Tuning a nanobody against a Pseudomonas Fis family regulator

The starting design is a nanobody that rests two loops against a Fis family transcriptional regulator from Pseudomonas. CDR2 lies on a helix, while CDR3 reaches from that helix across a strand to a second helical patch. All structures and binding changes here are computational predictions, and none has been measured.

Target sequence: MPPGKRELARIERRLMTTLTEACETAKGEIEGFTWLTHAADLNALAETLNVIWVFETQADRKRALVNAKARIFELTALALNEANIDLIPSNLNVRFDSEEECQRTHGGDWNTRLTQSRVSKGG

Starting nanobody: QVQLQESGGGLVQAGGSLRLSCAASGRTFSTLTMGWYRQAPGKEREFVATISPTGFTEYADSVKGRFTISRDNAKNTVYLQMNSLKPEDTAVYYCAASTLTAGYFPPGHAGFYNYWGQGTQVTVSS

The predicted pose of the binder on its target:
């Protein structure tokens, strides 16, 4: 049974609030981090939730994968827990991306990059 | 496709109020994230306010407490109520929409929005 409009609004509001707080915290701690977003079917959060952390450059992204991955997973997990989304930490779907890569492949068009699961890099 | 049309711009004295409207057509409005941006001559476009499909709002620090974004899904319209206007609020104001089914953070990243209106001029005189 799908949730009603009020329940979906409540879920989205909590998630946007808690992920915004994680984003602001991370801007103060993690070099090169710029913003994050999430994508999910709100009716199936545990199976579909992705949180995408975006860095300015590919170098920043790679450095964070070495030096800040555990912190990023921690901040993501804390935000989801505050939004009452019960995921075990090993099931967190966290992706790392960069403005540099989006510029190279999509001309900075994040809307298109985030909606396409497979974007051809030259056909 | 989404088409956006702003209205309500004009000339107003400092301290005054103005309400902008943005009518959307072409897609289900209730699933769109809507935003307002502004651009003063010679400056880059800057974020003003955003409202999610479910009513979550965020504002630029420079307008918090003075501006209110709202939406009327029955009329496919987003609004920007601008109070206590200052000369530095003078700009072309653009309505923007995103068709992403996901939330976004932080608000104000223009690359998130893939539809834009033509803009409406707001001029605040001292």

Numbering is sequential along each chain. CDR2 covers target Ala9, Glu12 and Met16, and CDR3 meets target Met16, Trp35, Glu99, Trp110, Asn111 and Leu114. Each candidate changes the running best nanobody, initially the starting design.

Q: Binder Leu100, in CDR3, rests against target Asn111 and Leu114. What does Leu100Ile do?

A: Affinity is expected to stay about the same, so leucine remains. Isoleucine keeps both partners, as might be expected of a similarly sized hydrocarbon.

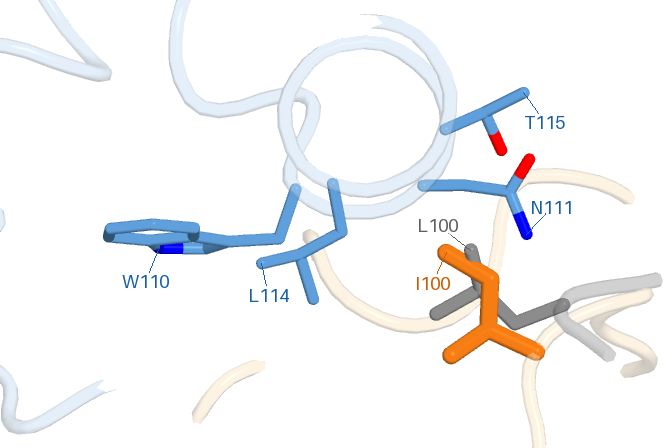
Leu100Ile, with the old side chain in gray, the new in orange, and target residues including Asn111 and Leu114 in blue. Dashes in these pictures mark polar contacts in a single prediction; the text counts only contacts that most of the models share.

Q: Binder Ser98, also in CDR3, hydrogen-bonds to target Asn111. How does Ser98Tyr fare?

A: Predicted affinity holds level, and serine stays. Tyrosine only grazes Asn111, but new contacts, including binder Phe112 against target Trp110 and Leu114, may offset the lost bond.

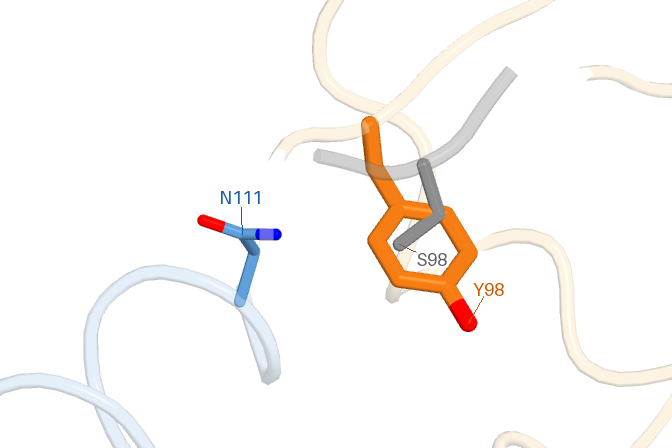
Ser98Tyr beside target Asn111.

Q: Binder Ala102, in CDR3, just brushes target His38. What about Ala102Gly?

A: This is expected to enhance affinity greatly, and it becomes the running best. Glycine itself touches little, but binder Gly103 gains a backbone hydrogen bond to target His38, and binder Phe105 reaches target Cys23. Losing the methyl group probably lets the loop settle against the strand.

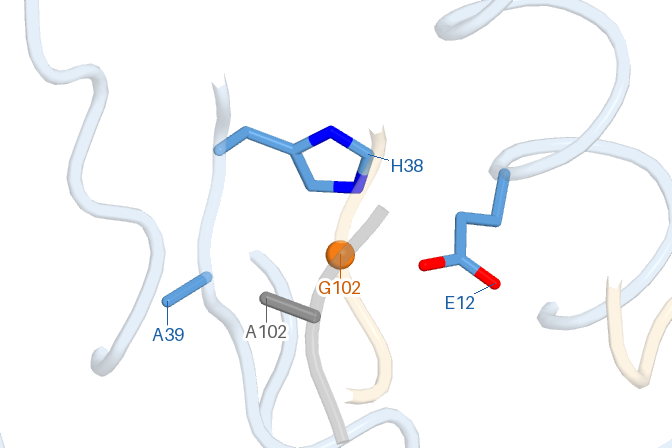
Ala102Gly near target Glu12, His38 and Ala39.

Q: Binder Asn114, late in CDR3, lies against target Asn111 and hydrogen-bonds to it. What follows from Asn114Asp?

A: The change is expected to reduce affinity and is dropped. Aspartate keeps both interactions, but binder His109 loses target Trp110. The added charge may unsettle this patch.

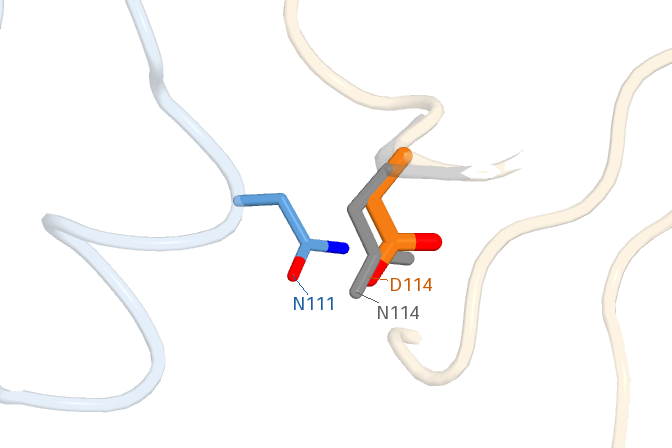
Asn114Asp beside target Asn111.

Q: Binder Leu100 now touches target Asn111, Leu114 and Thr115. What does Leu100Ile do in this setting?

A: Here it is expected to reduce affinity, so leucine stays. Isoleucine misses Thr115 and binder Ser52 loses target Met16, although binder Thr99 gains a hydrogen bond to target Asn111. Branching nearer the backbone may suit the adjusted loop less well.

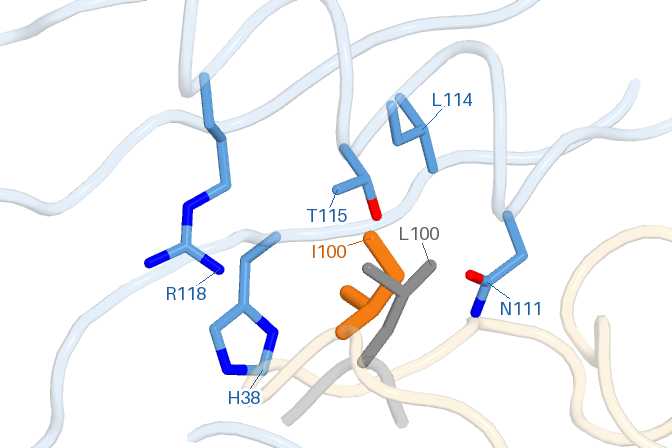
Leu100Ile among target Asn111, Leu114, Thr115 and Arg118.

Q: Binder Ser98 still hydrogen-bonds to target Asn111. How does Ser98Tyr fare alongside binder Gly102?

A: It is expected to reduce affinity sharply and is rejected. No reliable binding arrangement emerges, leaving no contacts to interpret. Perhaps the loop can no longer make room for a ring.

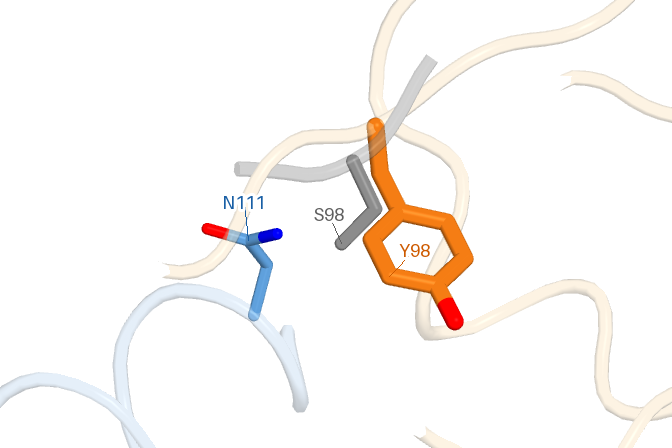
Ser98Tyr with target Asn111.

Q: Binder His109, in CDR3, nestles among target Trp35, Glu99 and Trp110, hydrogen-bonding to the glutamate. What happens with His109Met?

A: Methionine is expected to reduce affinity greatly, so histidine remains. The candidate cannot be placed with confidence. A flat, polar ring plausibly suits two tryptophans and an acid better than a flexible, greasy chain does.

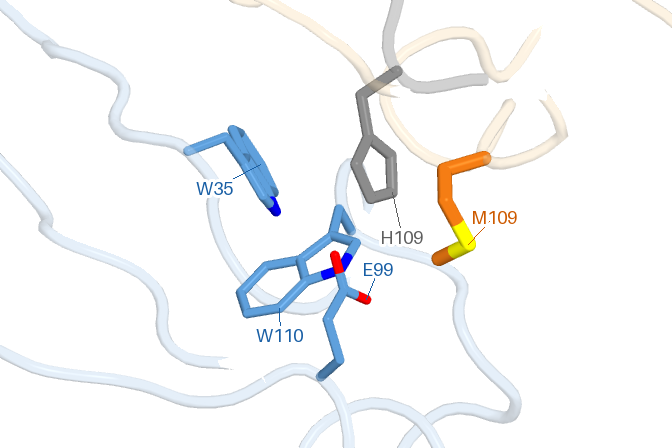
His109Met laid onto the earlier pose, with target Trp35, Glu99 and Trp110.

Q: In CDR3, Leu100 touches target Asn111, Leu114 and Thr115, the Gly103 backbone bonds to target Thr37 and His38, and Pro106 leans on target Trp35. What does Leu100Ser+Gly103Ser+Pro106Ile do?

A: Together these are expected to reduce affinity, and none is kept. Ser100 hydrogen-bonds to target Asn111, Ser103 switches to target Glu12 and Ala40, and Ile106 finds no lasting partner. Binder Phe105 loses target Leu19, Thr20 and Cys23. The loop seems to shift, though no single change can be blamed.

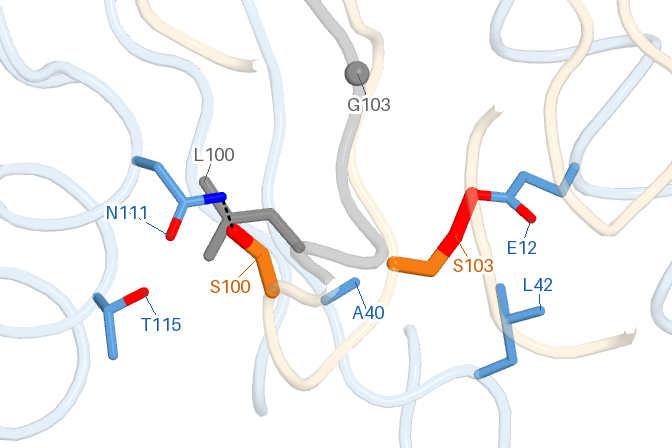
Gly103Ser and Leu100Ser near target Glu12, Ala40 and Asn111, with the old binder laid onto the new pose.

Q: Binder Ser52, in CDR2, sits against target Met16. What about Ser52Lys?

A: Lysine is expected to reduce affinity substantially and is discarded. It still touches Met16, but binder Phe105 loses target Met16 and Leu19, and binder Thr54 loses a backbone hydrogen bond to target Arg13. A long, charged chain probably crowds this hydrophobic patch.

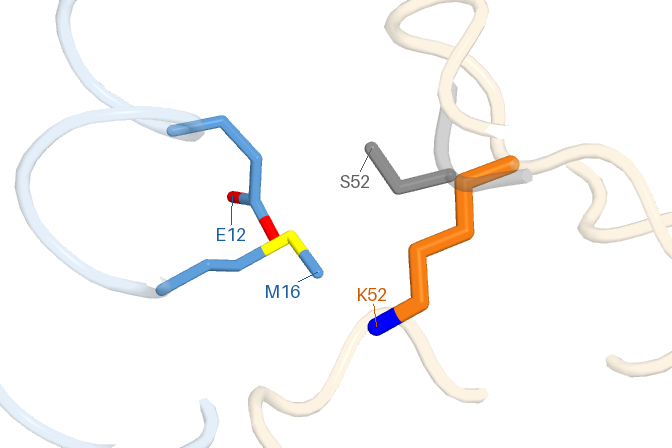
Ser52Lys near target Glu12 and Met16.

Q: With binder Leu100 against target Asn111, Leu114 and Thr115, what does Leu100Arg do?

A: Little difference in affinity is predicted, and the running best stands. Arginine forms a salt bridge with target Asp60, but the nanobody sits differently, so this says little about arginine in the original site.

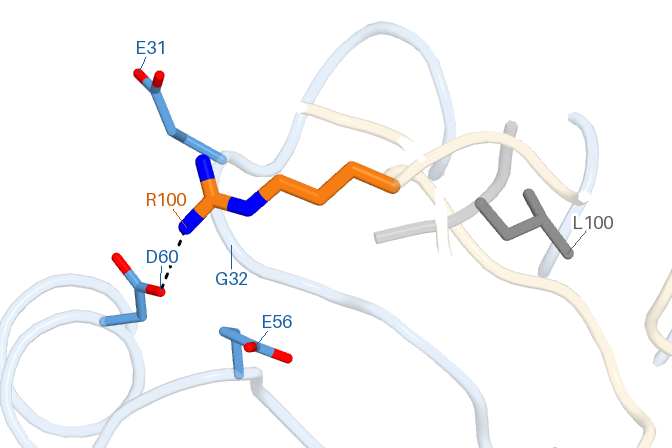
Leu100Arg near target Glu56 and Asp60, with the old binder laid onto the new pose.

Q: Binder Phe56, in CDR2, covers target Met16. How does Phe56Met fare?

A: It is expected to reduce affinity greatly and is set aside. No dependable pose emerges. A flexible chain may be a poor substitute for a broad, rigid ring.

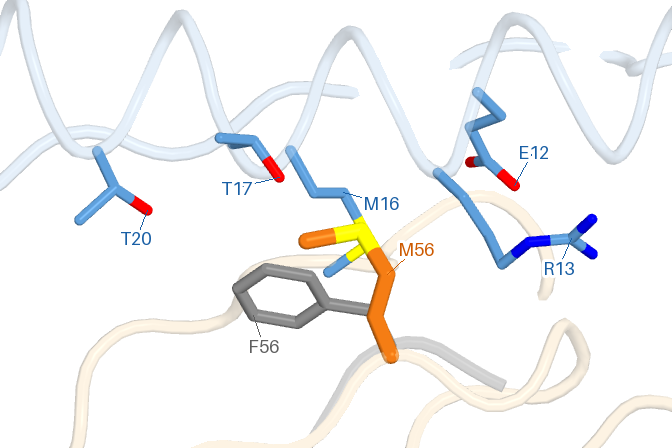
Phe56Met laid onto the earlier pose, near target Arg13, Met16 and Thr17.

Q: Binder Asn114 both touches and hydrogen-bonds to target Asn111. What does Asn114Leu do?

A: Leucine is expected to reduce affinity, so asparagine stays. Contact survives without the hydrogen bond, while binder Thr99 gains one to Asn111. Taken with the aspartate result, this suggests a preference for a neutral, polar group.

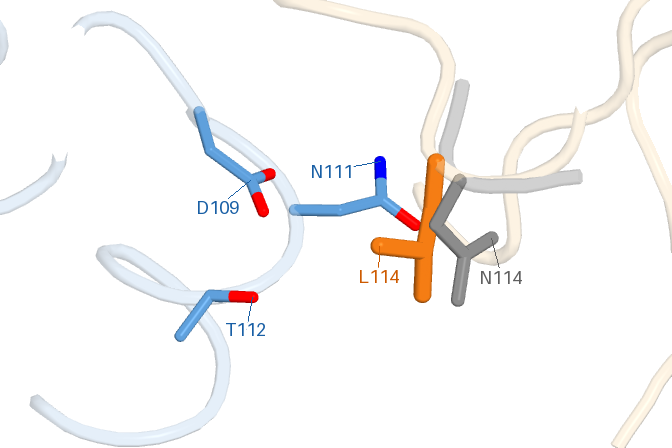
Asn114Leu near target Asp109, Asn111 and Thr112.

Q: Binder Phe56 lies over target Met16. What happens with Phe56Leu?

A: This is expected to reduce affinity steeply, and phenylalanine remains. Leucine still meets Met16, but binder Gly103 loses its backbone pairing with target His38. Both replacements are hydrophobic, so the ring's shape probably matters.

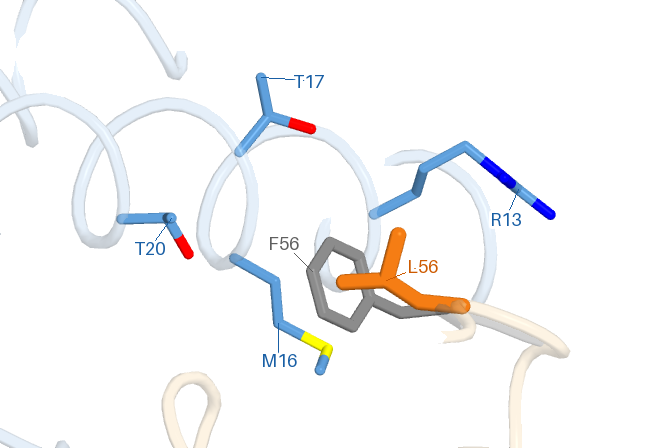
Phe56Leu near target Arg13, Met16, Thr17 and Thr20.

Q: Binder Phe105, in CDR3, sits among target Met16, Leu19, Thr20, Cys23 and Leu36, pairing backbones with Leu36. What about Phe105Tyr?

A: Tyrosine is expected to enhance affinity and joins the running best. It keeps those contacts, touches target Thr37 and hydrogen-bonds to target His38. The hydroxyl likely adds a polar anchor, outweighing a backbone bond lost between binder Gly111 and target Trp110.

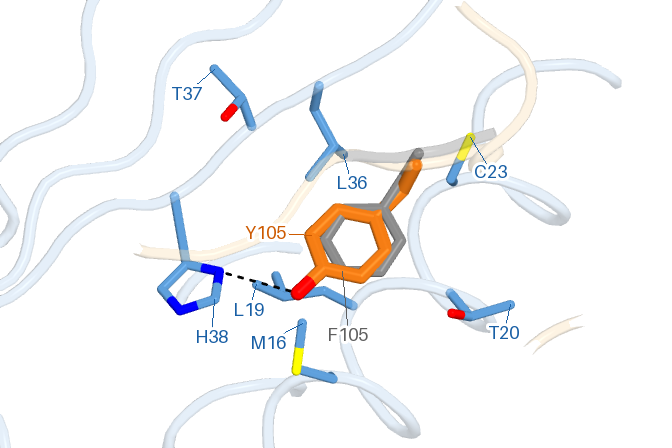
Phe105Tyr among target Met16, Leu19, Cys23, Leu36 and His38.

Q: In CDR3, Gly102 skims target Glu12, Met16, His38 and Ala39, Tyr105 lies between helix and strand, and Gly111 pairs backbones with target Asn111. What does Gly102Ala+Tyr105Phe+Gly111Ser do?

A: The trio is expected to reduce affinity greatly and is dropped. Ala102 presses on target His38 and Ala39, Phe105 has no stable contact, and binder Gly103 loses its bond to target Thr37. Ser111 keeps its pairing and adds a bond to the backbone of target Gly108. Undoing two earlier gains probably contributes, but serine's own effect is unknown.

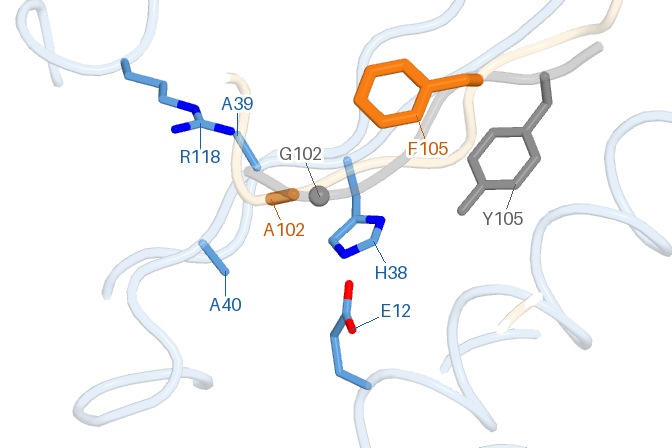
Tyr105Phe and Gly102Ala with target His38 and Ala39, the old binder laid onto the new pose.

Q: Binder Tyr104, in CDR3, leans on target Trp35. How does Tyr104Thr fare?

A: It is expected to enhance affinity and is carried forward. Threonine keeps the Trp35 contact, while binder Ser98 loses its bond to target Asn111. These contacts do not explain the gain, though threonine's preference for an extended backbone might help beside a strand.

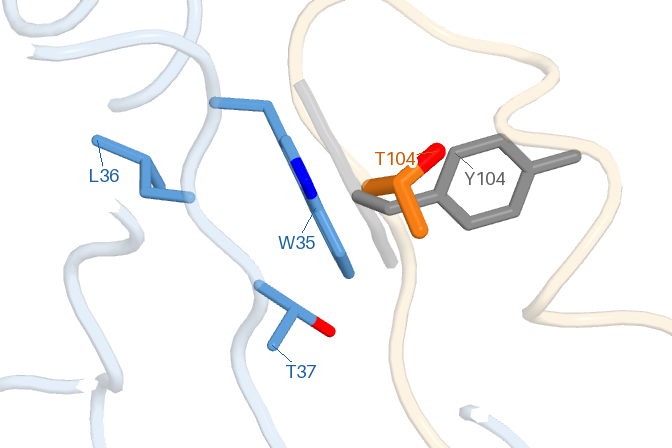
Tyr104Thr beside target Trp35, Leu36 and Thr37.

Q: In CDR2, Thr54 touches target Ala9, while Glu58, like Pro107 in CDR3, has no regular target partner. What does Thr54Ser+Glu58Tyr+Pro107Gly do?

A: The combination is expected to enhance affinity and becomes the running best. Ser54 keeps Ala9 and adds a backbone hydrogen bond to target Arg13, Tyr58 grazes target Thr20, and Gly107 has no lasting contact. Binder Pro106 moves from target Trp35 to Cys23, binder Leu100 leaves target Asn111, and binder His109 loses its bond to target Glu99. Both loops may be resettling, and the credit cannot be divided.

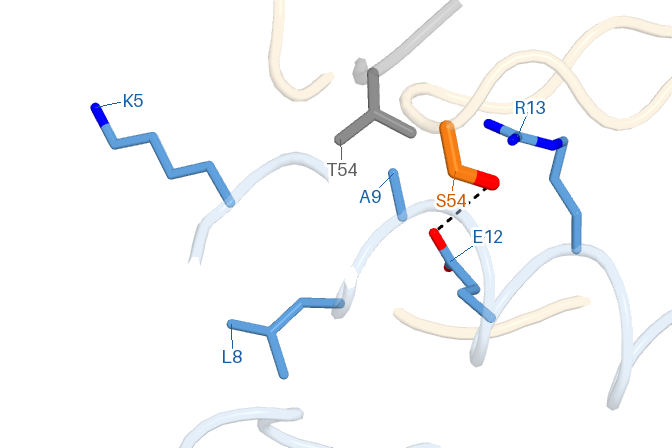
Thr54Ser near target Ala9, Glu12 and Arg13.

The overall best design carries Thr54Ser+Glu58Tyr+Ala102Gly+Tyr104Thr+Phe105Tyr+Pro107Gly. Its interface is confidently predicted, and these changes are expected to enhance affinity greatly over the start.

Final nanobody: QVQLQESGGGLVQAGGSLRLSCAASGRTFSTLTMGWYRQAPGKEREFVATISPSGFTYYADSVKGRFTISRDNAKNTVYLQMNSLKPEDTAVYYCAASTLTGGTYPGGHAGFYNYWGQGTQVTVSS

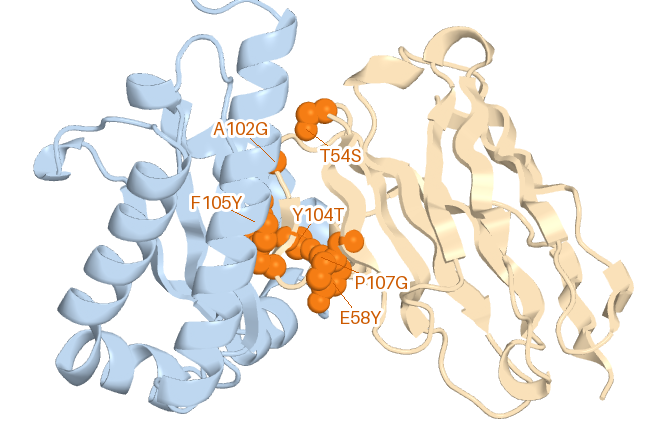
The final complex, with the target pale blue, the binder pale orange and side chains that differ from the start as orange spheres.

The predictions favor a CDR3 that lies along the target's strand. Binder Gly102 appears to allow a close fit, the backbones of binder Gly103 and Tyr105 pair with target His38 and Leu36, and threonine suits position 104 beside target Trp35. Position 105 favors an aromatic ring between helix and strand, with a hydroxyl available to target His38.

Around target Met16, they favor a small binder Ser52 and an aromatic Phe56, with Ser54, Tyr58 and Gly107 supported only as a set. Elsewhere they favor binder His109 against target Trp35 and Trp110, binder Leu100 against target Leu114, Thr115 and Arg118, and the neutral amide of binder Asn114 beside target Asn111. With binder Gly102 in place, the changes to avoid for predicted affinity are lysine at 52, methionine or leucine at 56, tyrosine at 98, isoleucine at 100, methionine at 109, and aspartate or leucine at 114.